The binder, an antibody Fv, covers a surface of a DUF2218 domain-containing protein from Actinomycetes that is formed by two helical stretches and the neighboring strands and loops. The surface is rich in acidic and basic side chains, with a few nonpolar ones among them.

Target sequence: MSDERSSTASVSTTSPERYAKQLAAHLGRRAQVRQIDGDTEITFDEGACLLQPGDNVLHLRASSRDEDGLAIVKDVVGRHLERFGQRHELRVDWHDE

Starting Fv: VH: DVQLQESGPSLVKPSQTLSLTCSVTGDTVAVRAWSWIRKFPGNRLEYMGYVSKFGKTDYNPSLKSRISITRDTSKNQYYLDLNSVTTEDTATYYCANHLLRYWGQGTLVTVSA VL: DIVLTQSPATLSVTPGNSVSLSCRASQSVGKLLHWYQQKSHESPRLLIKFISQLMSGIPSRFSGSGSGTDFTLSINSVETEDFGMYFCQQPLDYPTTFGGGTKLEIK

In silico complex, binder last:
Amino acid sequence: MSDERSSTASVSTTSPERYAKQLAAHLGRRAQVRQIDGDTEITFDEGACLLQPGDNVLHLRASSRDEDGLAIVKDVVGRHLERFGQRHELRVDWHDE
Amino acid sequence: DVQLQESGPSLVKPSQTLSLTCSVTGDTVAVRAWSWIRKFPGNRLEYMGYVSKFGKTDYNPSLKSRISITRDTSKNQYYLDLNSVTTEDTATYYCANHLLRYWGQGTLVTVSA
Amino acid sequence: DIVLTQSPATLSVTPGNSVSLSCRASQSVGKLLHWYQQKSHESPRLLIKFISQLMSGIPSRFSGSGSGTDFTLSINSVETEDFGMYFCQQPLDYPTTFGGGTKLEIK
Repeated sequence: MSDERSSTASVSTTSPERYAKQLAAHLGRRAQVRQIDGDTEITFDEGACLLQPGDNVLHLRASSRDEDGLAIVKDVVGRHLERFGQRHELRVDWHDE
Repeated sequence: DVQLQESGPSLVKPSQTLSLTCSVTGDTVAVRAWSWIRKFPGNRLEYMGYVSKFGKTDYNPSLKSRISITRDTSKNQYYLDLNSVTTEDTATYYCANHLLRYWGQGTLVTVSA
Repeated sequence: DIVLTQSPATLSVTPGNSVSLSCRASQSVGKLLHWYQQKSHESPRLLIKFISQLMSGIPSRFSGSGSGTDFTLSINSVETEDFGMYFCQQPLDYPTTFGGGTKLEIK
């Protein structure tokens, strides 16, 4: 019985695995990182984000038990990804569910 | 209601280790992340580091060889150790939750011969 | 490190007048910019989270605005209890950093 809130983003990139690895390495200093069948789960105190590489896309699913935690997870993951992909103008557009 | 309380010595000699305790009530240390922050004379705040709910630590690089943050979940406490202190470590030390929403009252630690 | 530069360092104001405090980040922090107040002999208190969201119990004369790298804390009609230090803080990137602070004092 969970009161989870979630948001998703799909980021077009030819390097989804590289960005997932880069996010995991950078954020894993602060968060717990688990590998799940090619996907990466990053768990923060505030919530979690699942990174799922696909064909020329990186799928992101952020979740948290409260609105503030969800906002933090979205921005921490999204802004770091945009910074890593700045040269390729990566954009992370979240869609709350 | 979450409350944090710092405790430890108010005076430490140079080259010694500064050791502080944060006692937490109203929440459980084992399931949250917890931080240490200090304020220098002149009102500059410095984030020192934290320990996550997974037991991982993340330290300010300016302190990384000197700082240790640990916890004792059975006592609901977490700790700061700062090695090899100098007079430049004189500051008010605060414990706080990771989101910096709840702060202790602060404890002034003076480093003086 | 993301450097947060606050200006002015000191702001003298007569109660009843309005002020704006500036915080500039060395790189974009998105929406992860918070404002703290610290009065003499007190711990810092979170006033505003996520640029513009007032914490519960904070008077509506406080407001925050900005985006990206440029942020403003505004106090409309300053009251005597508002004097003290104000800090911005970014939790986006390691290490978490604070601005150097603005001291709000009575003119």

All structures and binding outcomes here are predictions, and none has been tested experimentally. Binder residues are marked VH or VL, and unmarked residues belong to the target. Numbering is sequential along each chain and follows no antibody scheme. Each variant is compared with the parent sequence, the best design up to that point.

## Variant 1

VL Asp93→Gly removes a CDR-L3 carboxylate that hydrogen-bonds to His80 and forms a salt bridge with Arg83. The model expects binding to fall sharply, and the mutation is dropped. The Fv can no longer be placed reliably on the target. This suggests that the acid anchors this basic patch, although the flexibility of glycine may also unsettle the loop.

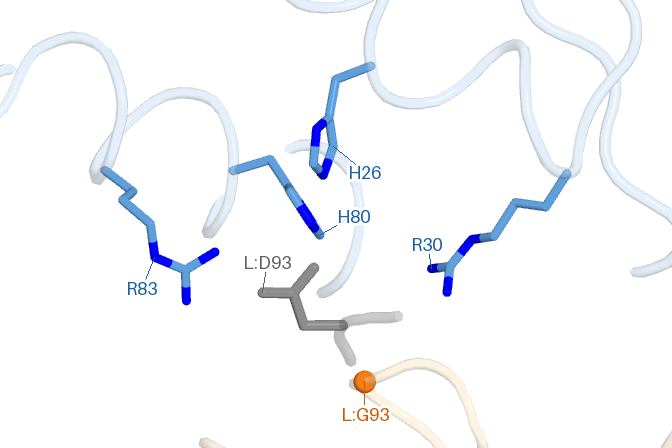
VL Asp93→Gly with His26, Arg30, His80 and Arg83; in the close-ups, the old side chain is gray, the new one orange and the target's residues blue. Here and below, any dashes link polar atoms that lie close in one sampled model; the text counts only contacts that most of the models share.

## Variant 2

VH Phe54→Ile/VL Asp93→Gln changes the same acid and a CDR-H2 ring that lies against Gln32 and Thr43. In the prediction, the binder greatly underperforms the parent sequence, and neither mutation is kept. Its position on the target is uncertain. Glutamine can hydrogen-bond but offers Arg83 no opposite charge, which may explain the loss, though VH Ile54 could contribute.

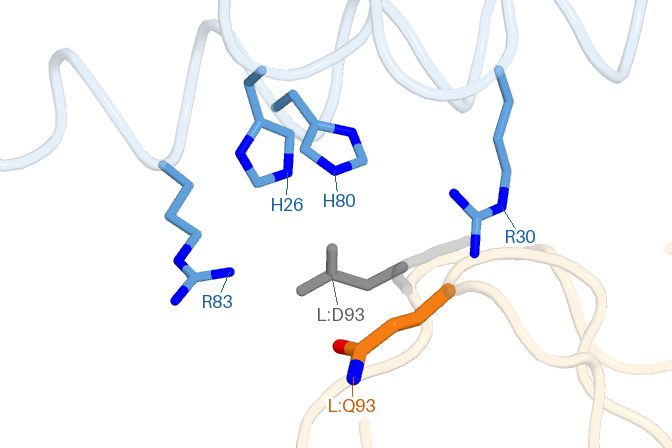
VL Asp93→Gln with His26, Arg30, His80 and Arg83.

## Variant 3

VH Phe54→Arg puts a flexible cation in place of the ring on Gln32 and Thr43. The variant shows much weaker predicted binding and is discarded. The arginine touches Gln32 but not Thr43. A positive charge may suit this uncharged strand surface poorly, since the small change in contacts hardly explains so large a drop.

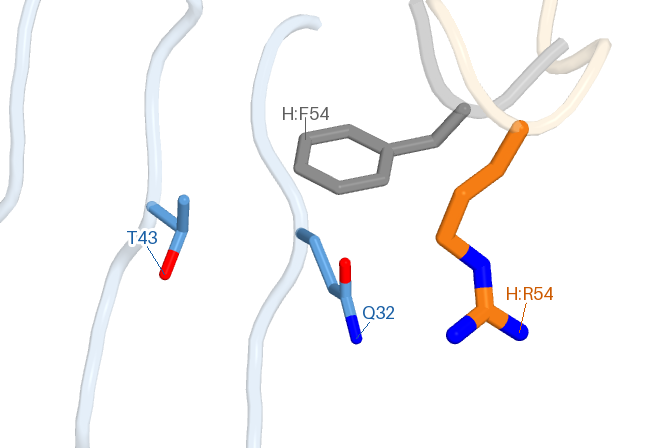
VH Phe54→Arg with Gln32 and Thr43.

## Variant 4

VH Arg101→Tyr/VL Tyr94→Gln replaces a CDR-H3 residue with no stable target contact and a CDR-L3 residue that only grazes Arg30. Computed binding is higher, and this variant becomes the parent sequence.

VH Tyr101 hydrogen-bonds to Asp68, VL Gln94 settles against Arg30, and VH Leu99 gains contact with Ile72. The tyrosine hydroxyl appears well placed for the carboxylate, and the slimmer glutamine may fit better beside Arg30. Their contributions cannot be separated.

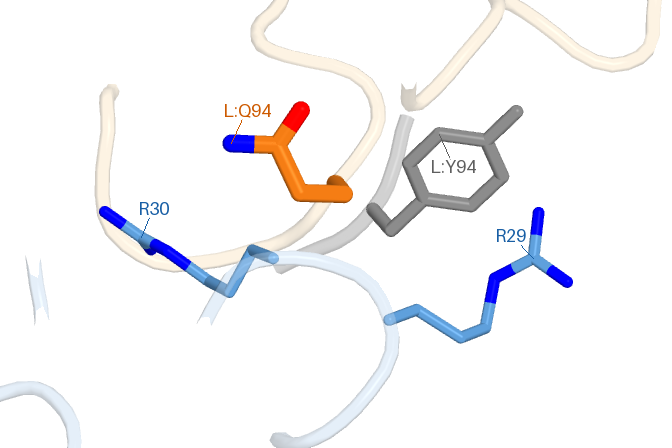
VL Tyr94→Gln with Arg29 and Arg30.

## Variant 5

VH Thr57→Ser/VL Phe50→Trp alters a CDR-H2 residue that brushes Arg29 and a CDR-L2 ring that rests on Asp68, Ala71 and Ile72. The model expects a steep fall in binding, so the parent sequence stays. No dependable binding geometry emerges. The larger indole may not fit against the helix, but an effect of the serine cannot be excluded.

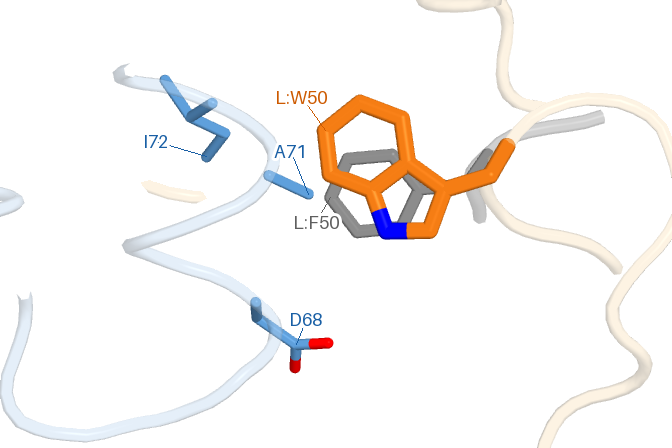
VL Phe50→Trp with Asp68, Ala71 and Ile72.

## Variant 6

VL Gln27→Asp/VL Leu32→Arg changes two CDR-L1 residues: the glutamine hydrogen-bonds to Arg83, and the leucine contacts Ile72 and Asp75. The binder is predicted to perform far below the parent sequence and is set aside.

VL Asp27 finds no lasting partner. VL Arg32 forms a salt bridge with Asp75 but leaves Ile72 and sits near the like charge of Arg79. VH Tyr50 also loses its hold on Arg30, and VH Asp58 its salt bridge with Arg29. The new ion pair, and the added contacts of VH His98 and VH Tyr101, apparently cannot offset these costs.

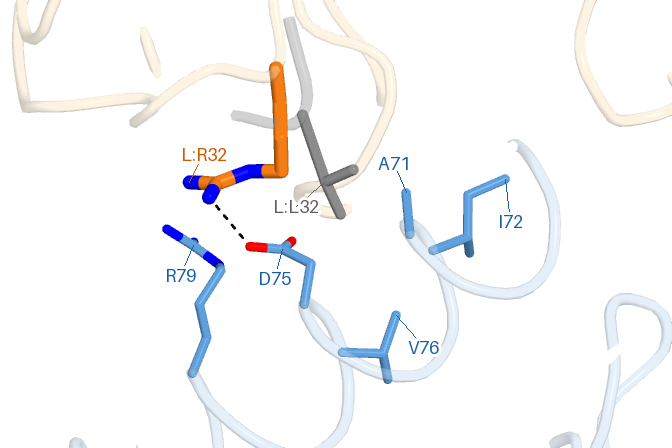
VL Leu32→Arg with Ala71, Ile72, Asp75, Val76 and Arg79.

## Variant 7

VH Phe54→Leu/VH Asp58→Ser removes the ring on Gln32 and Thr43 and the CDR-H2 salt bridge with Arg29. The variant shows essentially unchanged predicted binding and is not carried forward.

VH Leu54 has no persistent contact, and VH Ser58 only skims Arg29 and Arg30. Gains elsewhere may compensate: backbone hydrogen bonds link VH Ala33 to Asp45 and VL Pro91 to Arg30, and VH Lys56 meets Ala31.

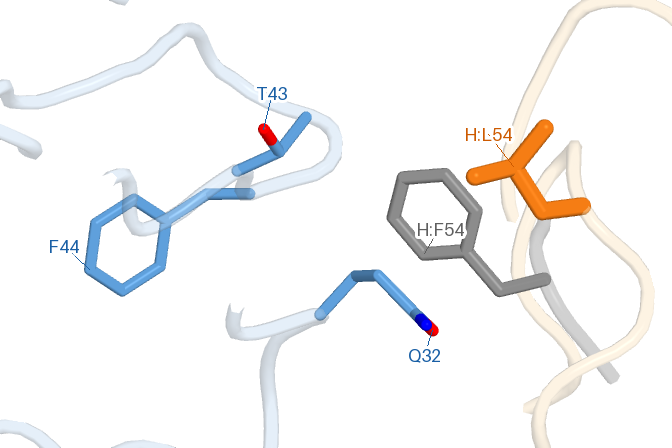
VH Phe54→Leu with Gln32, Thr43 and Phe44.

## Variant 8

VH Asp58→Tyr alone replaces the acid paired with Arg29. Modelled binding is about steady, and the parent sequence is retained. The tyrosine makes no consistent contact. VH Tyr101 gains contact with Asp68, while VH Tyr50 no longer rests against Arg30. As in the previous variant, the Arg29 salt bridge seems dispensable, perhaps because exposed ion pairs gain little over being solvated.

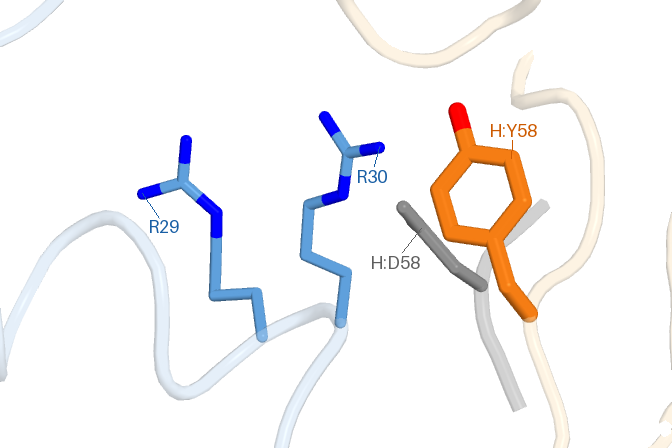
VH Asp58→Tyr with Arg29 and Arg30.

## Variant 9

VH Ala33→Leu/VL Leu32→Ile enlarges a CDR-H1 residue lying against Asp45 and reshapes the side chain on Ile72 and Asp75. The model expects binding to fall greatly, and both mutations are dropped. The Fv has no well-defined placement. Leucine may crowd Asp45, or the β-branched isoleucine may fit the helix poorly, and either could account for the result.

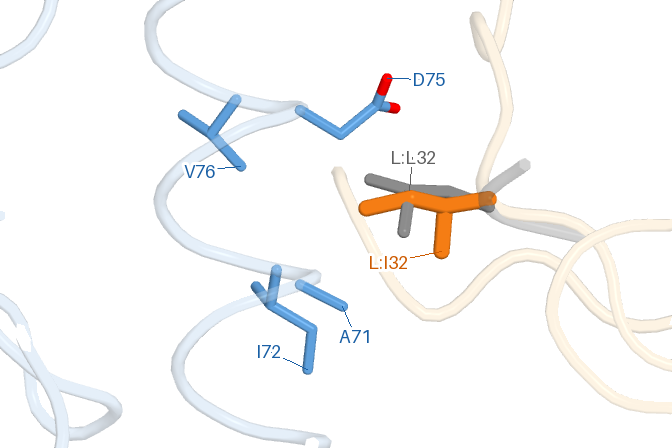
VL Leu32→Ile with Ala71, Ile72, Asp75 and Val76.

## Variant 10

VH His98→Arg replaces a CDR-H3 residue that hydrogen-bonds to Glu46. The binder underperforms the parent sequence in the prediction and is not kept. The arginine does not pair with Glu46 and instead lies near Arg30, where repulsion is likely. The salt bridge from VH Asp58 to Arg29 also disappears, although VH Tyr101 gains contact with Asp68.

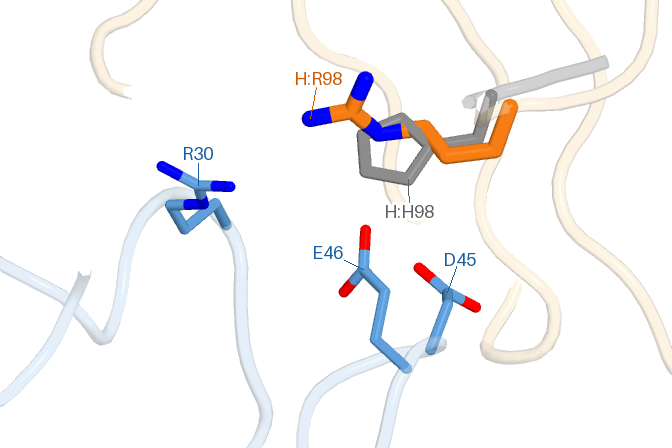
VH His98→Arg with Arg30, Asp45 and Glu46.

## Variant 11

VH Tyr50→Gln/VL Lys49→Arg changes a CDR-H2 tyrosine that lies against Arg30 and hydrogen-bonds to its backbone, along with a framework lysine that forms a salt bridge with Asp68. The variant shows reduced predicted binding and is discarded.

VL Arg49 preserves the salt bridge, whereas VH Gln50 falls out of regular contact. VH His98 gains contact with Glu46, and VH Asp58 loses Arg29. The shorter glutamine probably cannot reach the Arg30 backbone, making it the likelier cause.

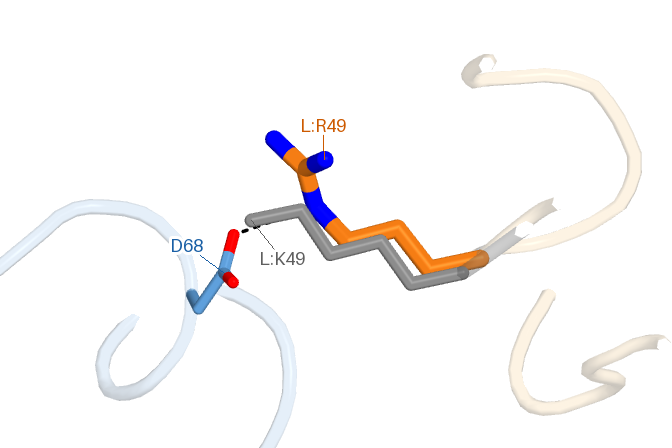
VL Lys49→Arg with Asp68.

## Variant 12

VH Phe54→Trp/VH Asp58→Tyr enlarges the ring on Gln32 and Thr43 and again removes the acid paired with Arg29. Computed binding is higher, and both mutations enter the parent sequence.

VH Trp54 keeps the old contacts and extends to Phe44 and Asp45. VH Tyr58 again has no firm partner, and VH Tyr50 again stops resting against Arg30. Because VH Asp58→Tyr alone is neutral, the gain probably comes from the broad indole covering more of the strand.

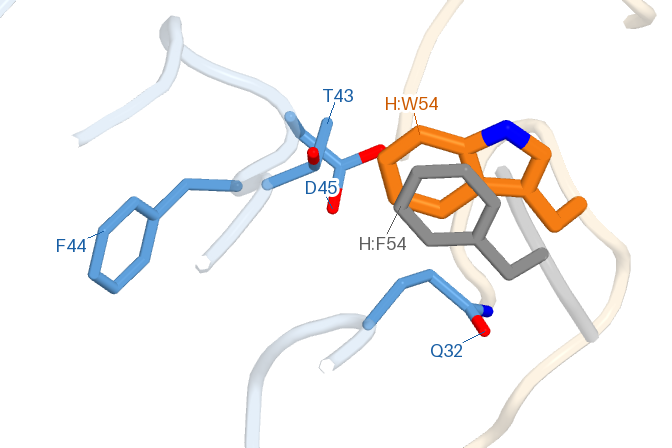
VH Phe54→Trp with Gln32, Thr43, Phe44 and Asp45.

## Variant 13

VL Pro91→Gly changes a CDR-L3 residue whose backbone hydrogen-bonds to Arg30. The model expects binding to rise, and this variant becomes the parent sequence. The glycine only lightly touches Arg30 and Val76, so its own contacts do not explain the gain. Removing the proline ring may let the loop settle, since the neighboring VL Leu92 now makes a backbone hydrogen bond to Arg30.

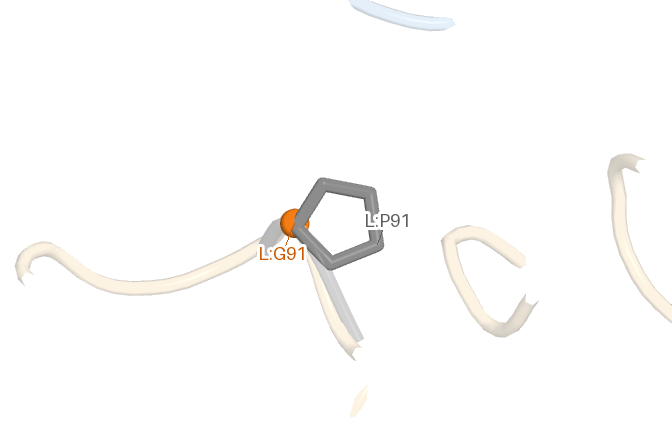
VL Pro91→Gly, with no target residue close enough to be drawn.

## Variant 14

VH Tyr50→Arg/VL Phe50→Gly replaces the tyrosine bonded to the Arg30 backbone and removes the ring on Asp68, Ala71 and Ile72. The binder is predicted to underperform the parent sequence, and neither mutation is kept.

VH Arg50 retains the hydrogen bond and adds a salt bridge with Asp45, but VL Gly50 loses touch with the helix. VL Lys49 sits less closely against Asp68, and VL Asp93 switches its hydrogen bond from His80 to His26. The lost nonpolar contact plausibly outweighs the gains, although neither mutation is tested alone.

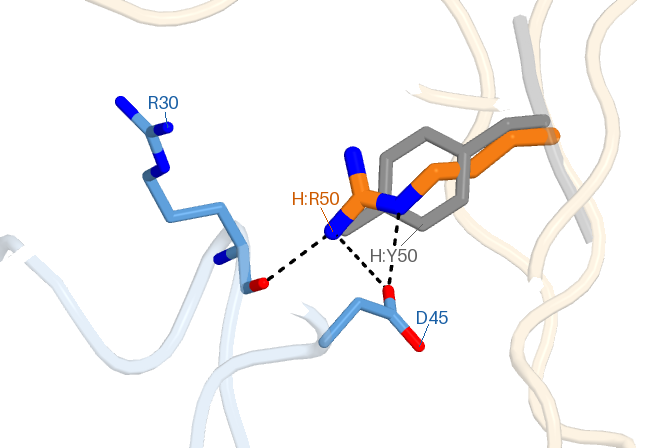
VH Tyr50→Arg with Arg30 and Asp45.

## Variant 15

VL Leu32→Phe/VL Phe50→Leu exchanges two side chains that share Ile72, the first also touching Asp75 and the second Asp68 and Ala71. The variant shows greatly reduced predicted binding and is dropped. The model cannot settle on a bound arrangement. Since the composition is unchanged, the shape at each position seems to matter more than overall hydrophobicity.

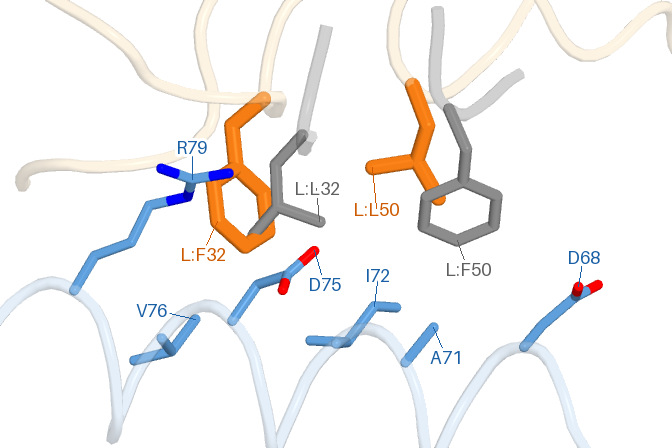
VL Leu32→Phe/VL Phe50→Leu with Asp68, Ala71, Ile72, Asp75, Val76 and Arg79.

## Variant 16

VL Leu32→Lys/VL Phe50→Leu changes the same pair over Ile72, this time introducing a charge. Modelled binding is far lower, and the parent sequence stands. Placement is again unreliable. Lysine could be repelled by Arg79, but VL Leu50 is shared with the previous variant and may account for both results.

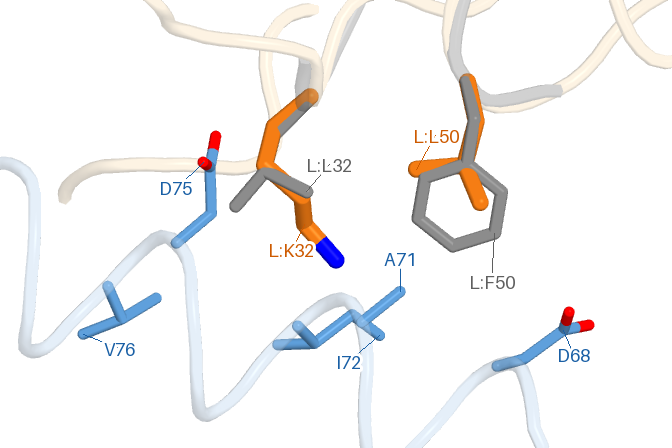
VL Leu32→Lys/VL Phe50→Leu, laid onto the pose of the parent sequence, with Asp68, Ala71, Ile72, Asp75 and Val76.

## Final design and target preferences

The best design is variant 13, which carries VH Phe54→Trp/VH Asp58→Tyr/VH Arg101→Tyr/VL Pro91→Gly/VL Tyr94→Gln. Its predicted binding is far better than that of the starting Fv, and its interface is modelled with confidence. In this complex, VH Tyr58 lies against Arg29 and Arg30.

Final Fv: VH: DVQLQESGPSLVKPSQTLSLTCSVTGDTVAVRAWSWIRKFPGNRLEYMGYVSKWGKTYYNPSLKSRISITRDTSKNQYYLDLNSVTTEDTATYYCANHLLYYWGQGTLVTVSA VL: DIVLTQSPATLSVTPGNSVSLSCRASQSVGKLLHWYQQKSHESPRLLIKFISQLMSGIPSRFSGSGSGTDFTLSINSVETEDFGMYFCQQGLDQPTTFGGGTKLEIK

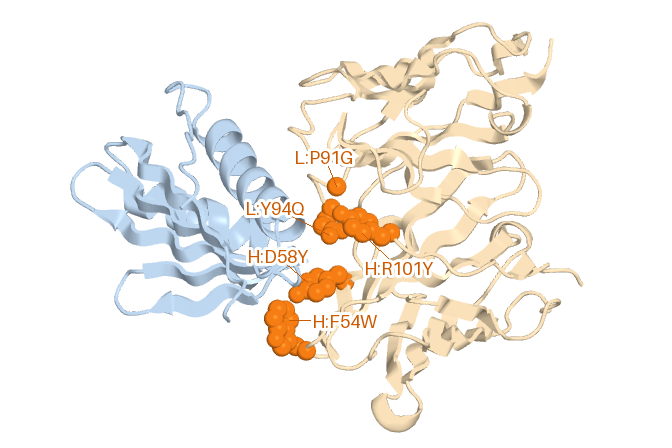
The whole final complex, with the target in pale blue, the binder in pale orange and the side chains that differ from the start as orange spheres.

On the helix from Asp68 to Arg83, the predictions favor VL Leu32 and VL Phe50 over Ile72, and an acid at VL 93 for His80 and Arg83. Every variant altering these positions is predicted to bind less well, though only VL 93 is changed alone. Asp68 takes a cation at VL 49 and a hydrogen bond from VH Tyr101.

Along the strands, the predictions favor a broad aromatic residue at VH 54, with tryptophan the best tried. Around Arg30, they favor a side chain at VH 50 long enough to reach the target backbone, and a flexible glycine at VL 91, with VL Gln94 nearby. The favored design keeps the small VH Ala33 beside Asp45 and VH His98 on Glu46, while VH 58 appears tolerant.

The predictions argue against added positive charge at VH 54, VH 98 and VL 32. At the last two positions, a target acid is within reach, but a target arginine lies close by as well.